The starting design is a nanobody that sits with all three CDR loops against its target, an RNA-binding S4 domain-containing protein from Bacteroidota.

Target sequence: MLEGDKVRIDKWLWAVRIFKTRSLAAEACNKGHVKIGDIPVKASREVRLGEVIKVRLAPIERQYRVKELTDKRMSAPLAVNFVEDITPQEQFDLLNAARAYGFEYREKGSGRPTKRDRRMIDRMKNYEED

Starting nanobody, numbered sequentially rather than by an antibody scheme: QVQLQESGGGLVQAGGSLRLSCAASGNIPSTGVMGWYRQAPGKEREFVASITRSGNTNYADSVKGRFTISRDNAKNTVYLQMNSLKPEDTAVYYCAVIELIGSGGDDDYRYWGQGTQVTVSS

A model of the two together, with the target as the first chain:
Amino acid sequence: MLEGDKVRIDKWLWAVRIFKTRSLAAEACNKGHVKIGDIPVKASREVRLGEVIKVRLAPIERQYRVKELTDKRMSAPLAVNFVEDITPQEQFDLLNAARAYGFEYREKGSGRPTKRDRRMIDRMKNYEED
Amino acid sequence: QVQLQESGGGLVQAGGSLRLSCAASGNIPSTGVMGWYRQAPGKEREFVASITRSGNTNYADSVKGRFTISRDNAKNTVYLQMNSLKPEDTAVYYCAVIELIGSGGDDDYRYWGQGTQVTVSS
């Protein structure tokens, strides 16, 4: 991507494989799930080098740094040259907890979650809202 | 298409330094990532370093802190400064350019140079 070229955030998010389709990326923007500087952005917002993008990918919020601009979708191994995943480790801890609760929930008839488990479930619901 | 000309390989004592260069010519992709790979005898080709047009770098763990990749966009040339060389760095080093075509699959093109031999003696 040459200096001066412009790329919309919905296209960029799709190009670097954060979303499977451009429509899903645009929908995420329209729902307020994509933020720069903690401010939700429209799908048409132009991406700039070095920006940090927060993306709600339930049950967690991922954070990405823009390393390079592109309007062309690439294979997964190449994405590391264009995007850096800077998601805090605590988000991955929440993801692991959510998967554990999803497994228990799927088995229906298990006992009621503990107080600690409930707190984790409440966090996951906040990330999955919308 | 893209032609790649490598230079700077050779024989060097352990602990020494070499600087590889790779000049790219032809229709160089605007989104192209340039980089270096290496292949030791009997081993698969492995990633060494890459650099984007805007200067963002990536390194294999085995070379971090010893190798530095840089590029001169005006000359379409990529460099690999190799310091503190070890016998395990002995390999043919290949310059590469990756072109994104936008299909999102395994169809991203890669262009390769013919390679330059680096031999590190103890």

CDR1 rests on the target's N-terminus and, through Val33, on a target helix. CDR2 hydrogen-bonds to the target's Lys67, Glu68 and Asn81. CDR3 lies along the target loop from Lys72 to Ser75 and covers nearby Leu78. Every structure and outcome here is computed, and none rests on a measurement. Each step is compared with the baseline, the best design up to that point.

## Step 1: Ser54 and Leu100

Arginine in place of Ser54, with proline in place of Leu100, gives a better predicted binder, which becomes the baseline. Arg54 gives up serine's hydrogen bonds to target Glu68 and lies against that residue and Leu49, while binder Asn56 gains a bond to Glu68. Pro100 keeps the target's Lys72 and Met74 but exchanges Phe82 for Leu78. A long, positive side chain plausibly suits the acidic site, and proline may stiffen CDR3, but their contributions cannot be separated.

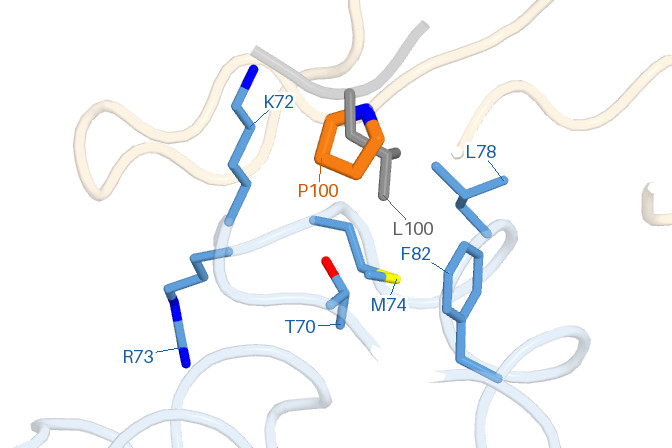
Proline (new, orange) in place of Leu100 (old, gray), with target residues including Lys72, Met74, Leu78 and Phe82 in blue. The close-ups each come from a single predicted structure, whose polar contacts are dashed; only those that persist from model to model count as bonds in the text.

## Step 2: Ile101 and Gly104

With serine in place of both Ile101 and Gly104, predicted binding is improved, and both substitutions are carried forward. The two positions only graze target Arg73 before and after, so the contacts do not explain the gain.

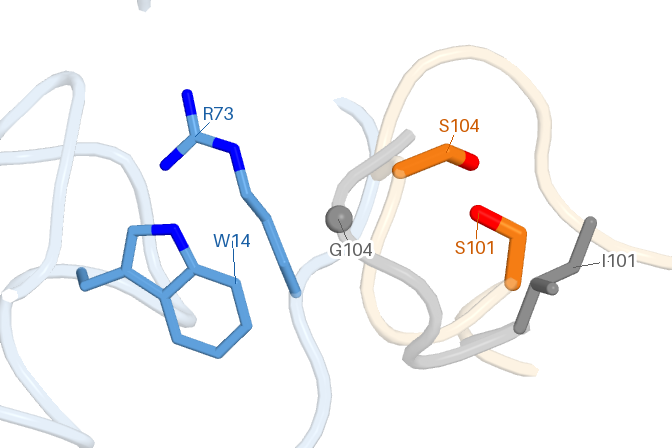
Serines in place of Ile101 and Gly104, near target Trp14 and Arg73.

## Step 3: Ile98

Valine in place of Ile98 leaves predicted binding essentially unchanged and is not adopted. Either side chain rests on target Leu78, suggesting that isoleucine's extra carbon is dispensable.

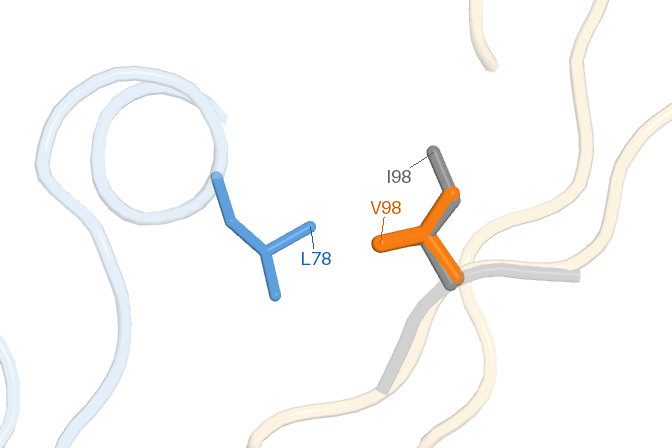
Valine in place of Ile98, beside target Leu78.

## Step 4: Arg54 and Asp108

Serine in place of Arg54, with glutamate in place of Asp108, comes out behind in the prediction. Serine recovers its bonds to target Glu68, but contact with target Leu49 disappears, as does binder Asn56's bond to Glu68. Asp108 bonds to both the side chain and backbone of target Ser75 and nestles against Ser75 and Leu78; the longer glutamate keeps only the side-chain bond. Either substitution could be responsible.

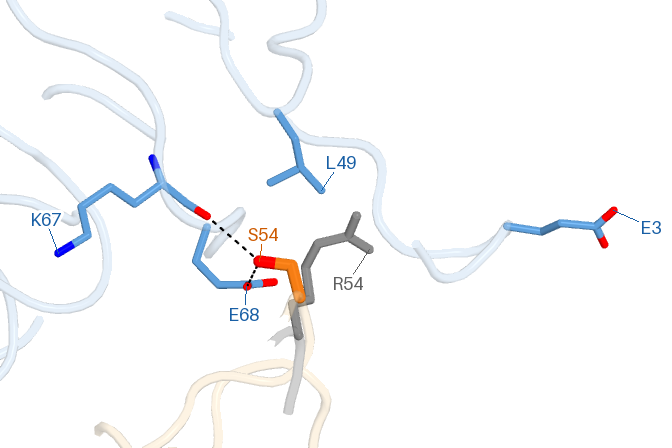
Serine in place of Arg54, with target Leu49, Lys67 and Glu68.

## Step 5: Thr31 and Arg54

Isoleucine in place of Thr31 and valine in place of Arg54 make a poorer predicted binder. Ile31 settles against the target's Met1 and Lys72, where threonine made little contact. The short, uncharged Val54 still meets target Glu68 but misses Leu49, and binder Asn56 again loses its Glu68 bond. These CDR2 losses may outweigh the added packing.

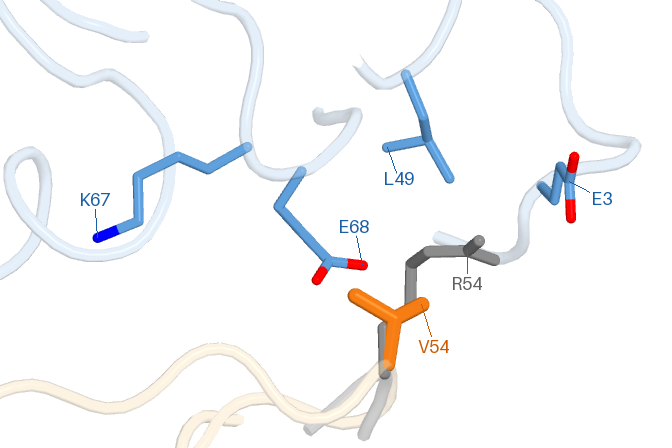
Valine in place of Arg54, with target Leu49, Lys67 and Glu68.

## Step 6: Asn58 and Gly102

For phenylalanine in place of Asn58 and alanine in place of Gly102, the predicted effect is negative. The ring finds target Val80, but Ala102 loses glycine's backbone hydrogen bond to target Arg73. That bond may require a conformation that glycine adopts more easily.

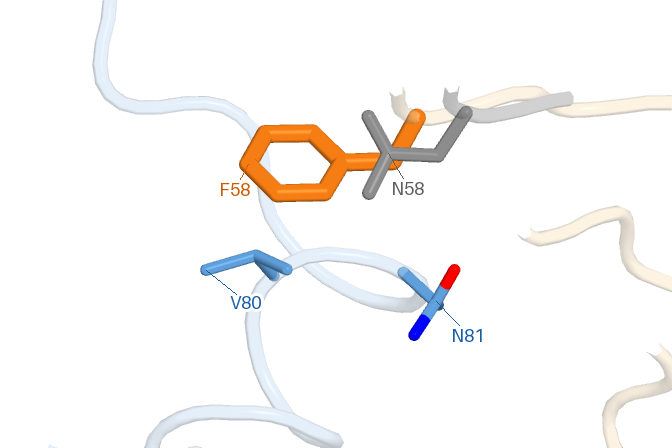
Phenylalanine in place of Asn58, near target Val80 and Asn81.

## Step 7: Asp108

Threonine in place of Asp108 is predicted to be harmful. It merely brushes target Ser75, forfeiting the hydrogen bonds there and the packing against Leu78. This lone substitution isolates the value of aspartate, whose short carboxylate side chain seems well placed to accept bonds from both hydroxyl and backbone.

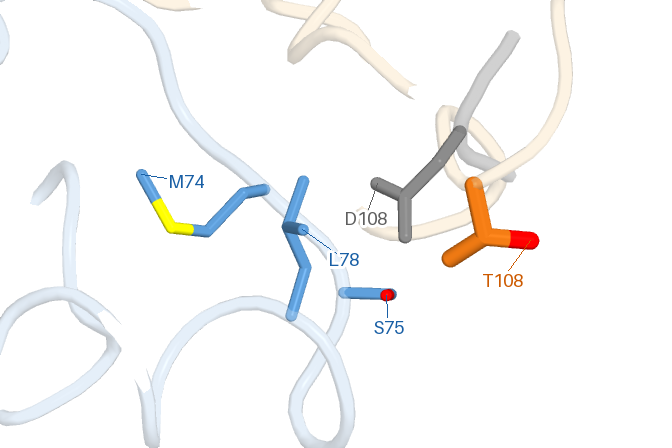
Threonine in place of Asp108, with target Met74, Ser75 and Leu78.

## Step 8: Ile98 and Glu99

Leucine in place of Ile98, with threonine in place of Glu99, is predicted to be harmless, and the baseline stands. Leu98 preserves the hydrophobic contact with target Leu78, while position 99 stays at its fringe.

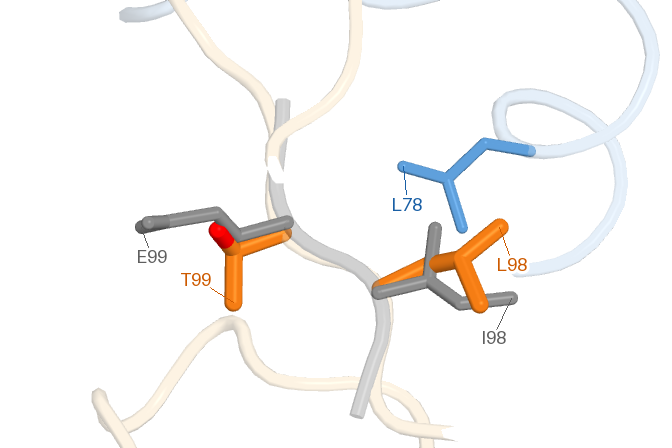
Leucine in place of Ile98 and threonine in place of Glu99, beside target Leu78.

## Step 9: Val33

Tyrosine in place of Val33 yields a far poorer predicted binder. Valine fits among Leu78, Asn81 and Phe82 of the target helix; tyrosine retains only Leu78, probably because its ring is too large. New salt bridges from binder Arg54 and Glu99 to target Glu68 and Lys72, respectively, do not compensate.

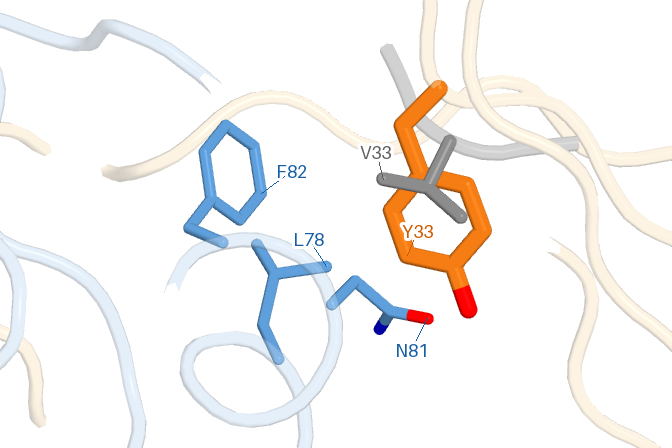
Tyrosine in place of Val33, with target Leu78, Asn81 and Phe82.

## Step 10: Thr52 and Arg54

With valine in place of Thr52 and isoleucine in place of Arg54, predicted binding is reduced. Valine lacks the hydroxyl that bonded to target Glu68 and leans on Asn81 instead; binder Asn56 also loses its Glu68 bond. Ile54 still touches the target's Leu49 and Glu68, suggesting that packing cannot replace polar partners for the carboxylate.

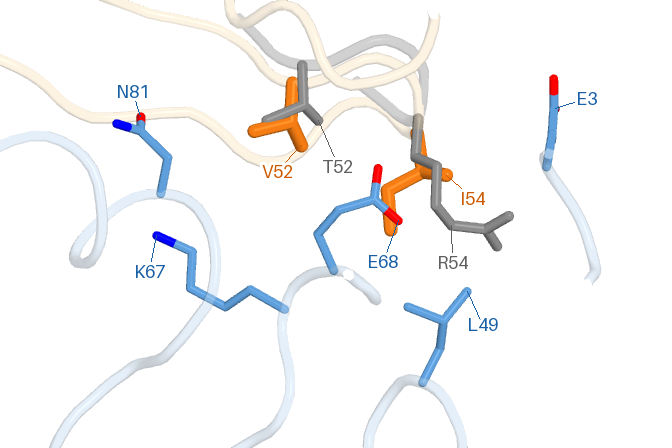
Valine in place of Thr52 and isoleucine in place of Arg54, with target Leu49, Glu68 and Asn81.

## Step 11: Val33

Glutamate in place of Val33 comes out far behind in the prediction. The complex cannot be modelled reliably, so its contacts are unknown. Burying a charge beside the target's Leu78 and Phe82 would likely be costly.

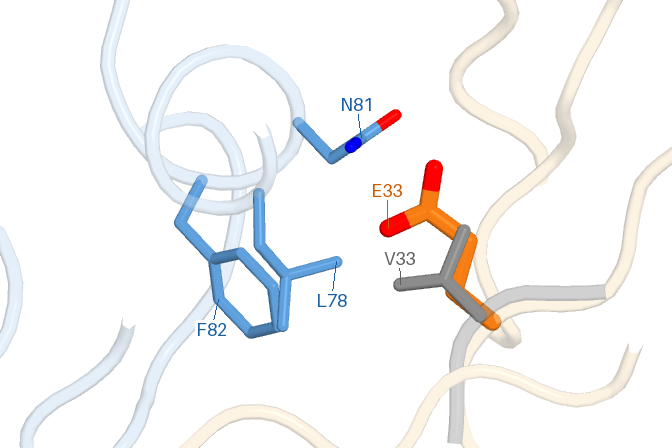
Glutamate in place of Val33, overlaid on the baseline pose near target Leu78, Asn81 and Phe82.

## Step 12: Ser104 and Asp108

Tyrosine in place of Ser104 and glycine in place of Asp108 have a negative predicted effect. Neither new residue holds a lasting contact. Since Ser104 was already peripheral, losing aspartate's grip on target Ser75 and Leu78 is the likelier cause.

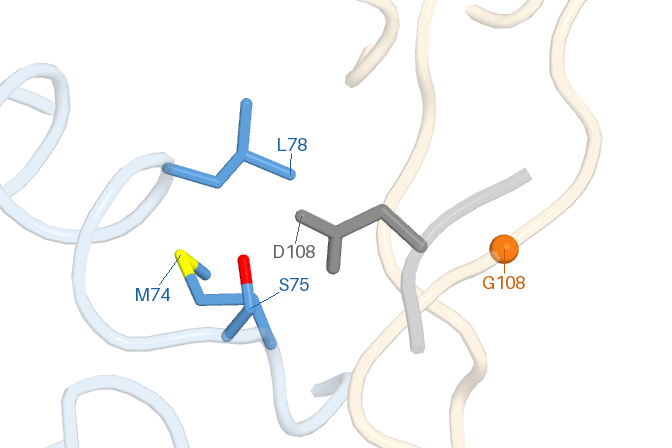
Glycine in place of Asp108, with target Met74, Ser75 and Leu78.

## Step 13: Ser101 and Asp108

Threonine in place of Ser101, with glutamate in place of Asp108, reduces predicted binding. Thr101 loses a faint contact with target Arg73, and binder Gly102 loses its backbone bond there. Glu108 again holds only the side chain of target Ser75, hinting that length matters even when charge is conserved.

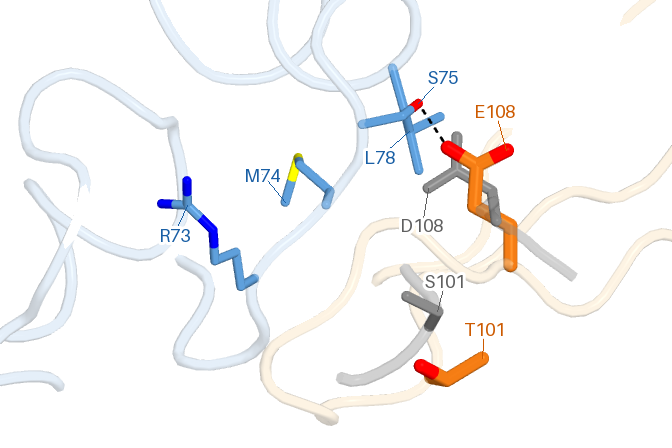
Threonine in place of Ser101 and glutamate in place of Asp108, with target Arg73, Ser75 and Leu78.

## Step 14: Thr52 and Ser104

Arginine in place of both Thr52 and Ser104 is predicted to be very harmful. No trustworthy model of the complex emerges. Thr52 fits closely against target Glu68, whereas Ser104 is marginal, so crowding at position 52 is a plausible cause.

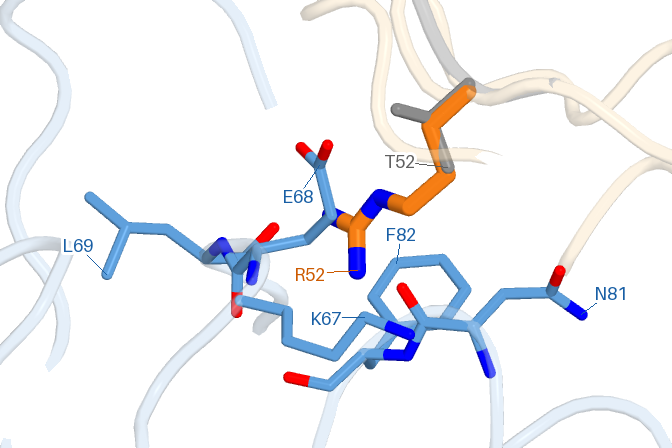
Arginine in place of Thr52, overlaid on the baseline pose near target Glu68, Asn81 and Phe82.

## Step 15: Ser104

Arginine in place of Ser104 alone comes out about level in the prediction and is not kept. It makes no persistent target contact, and serine had little to lose. This points to Arg52 as the main liability in the previous step.

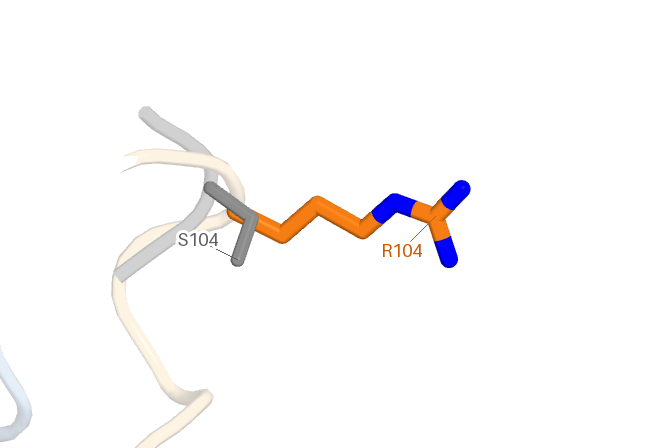
Arginine in place of Ser104, with no target residue near enough to draw.

## Step 16: Asp106 and Asp108

Glutamate in place of both Asp106 and Asp108 gives a poorer predicted binder. Position 106, previously free, just reaches target Arg17. Glu108 again sacrifices aspartate's packing and its bond to the backbone of target Ser75, while binder Gly102 releases target Arg73. These losses probably dominate.

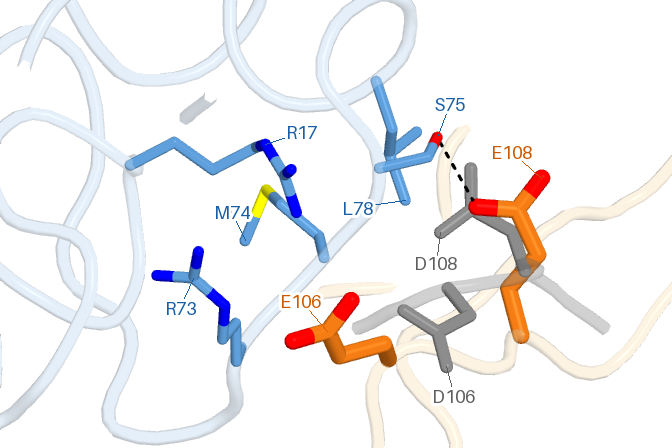
Glutamates in place of Asp106 and Asp108, with target Arg17, Arg73, Ser75 and Leu78.

## Step 17: Asn56 and Gly105

Aspartate in place of Asn56, with tyrosine in place of Gly105, is predicted to be harmful. Asparagine's amide bonds to target Glu68 and the backbone of Lys67. Aspartate cannot donate these bonds and brings a like charge near Glu68, a likely penalty. Tyr105 finds no stable partner, where glycine skimmed target Arg17.

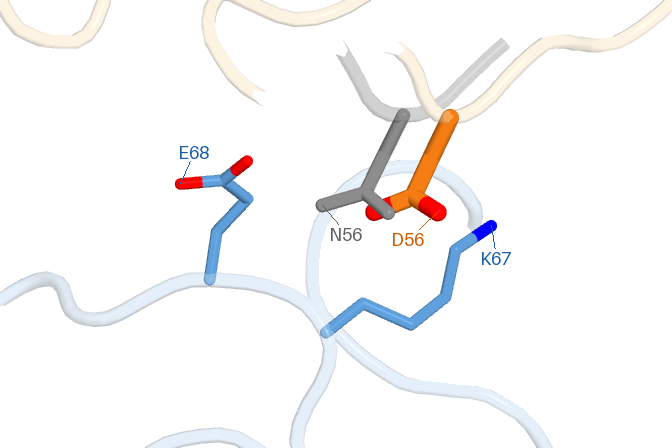
Aspartate in place of Asn56, beside target Lys67 and Glu68.

## Step 18: Thr31

Leucine in place of Thr31 comes out ahead in the prediction and is retained. Threonine only grazed the target's Met1 and Phe82; leucine lies against Met1, Thr70 and Lys72. Its longer hydrocarbon side chain presumably covers their nonpolar portions more fully.

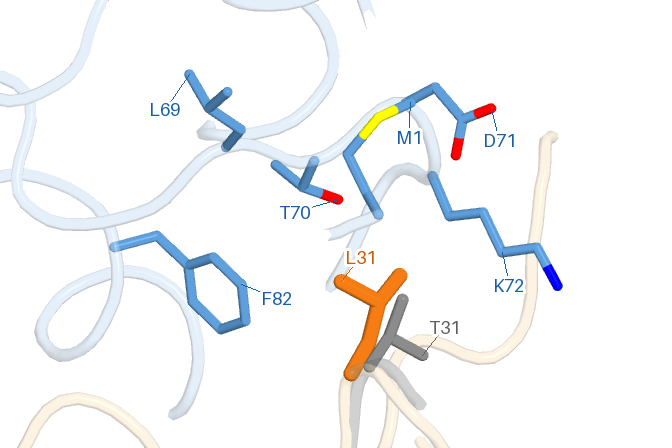
Leucine in place of Thr31, with target Met1, Thr70, Lys72 and Phe82.

## The resulting design and the target's preferences

The best design comes from step 18: QVQLQESGGGLVQAGGSLRLSCAASGNIPSLGVMGWYRQAPGKEREFVASITRRGNTNYADSVKGRFTISRDNAKNTVYLQMNSLKPEDTAVYYCAVIEPSGSSGDDDYRYWGQGTQVTVSS

It carries Leu31, Arg54, Pro100, Ser101 and Ser104 and is a far better predicted binder than the start, although confidence in its modelled interface is moderate.

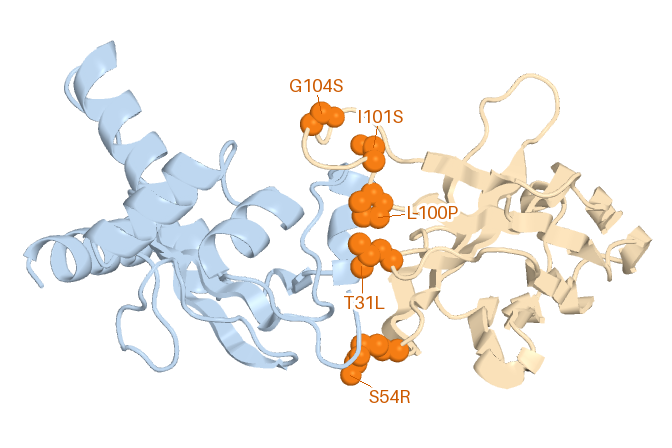
The final complex, with the target pale blue, the binder pale orange and side chains that differ from the start as orange spheres.

Against the target helix, the predictions favor a small hydrophobic residue at binder position 33 and an aliphatic one at 98, where isoleucine, valine and leucine fare alike. They also favor leucine at 31, beside the target's N-terminus. Around target Glu68, the preferred binder residues are the compact hydrogen-bond donors Thr52 and Asn56 with the long, positive Arg54, though this evidence comes from paired substitutions.

In CDR3, the predictions favor aspartate at 108 to hold target Ser75, and probably glycine at 102 to pair with the target backbone. Pro100 and the serines at 101 and 104 are supported only in combination, and 104 also tolerates arginine. The substitutions to avoid, on these predictions, are a large ring or an acid at 33, bulk at 52, an acid at 56, and any that loosen the hydrogen bonds to the target's Glu68 or Ser75.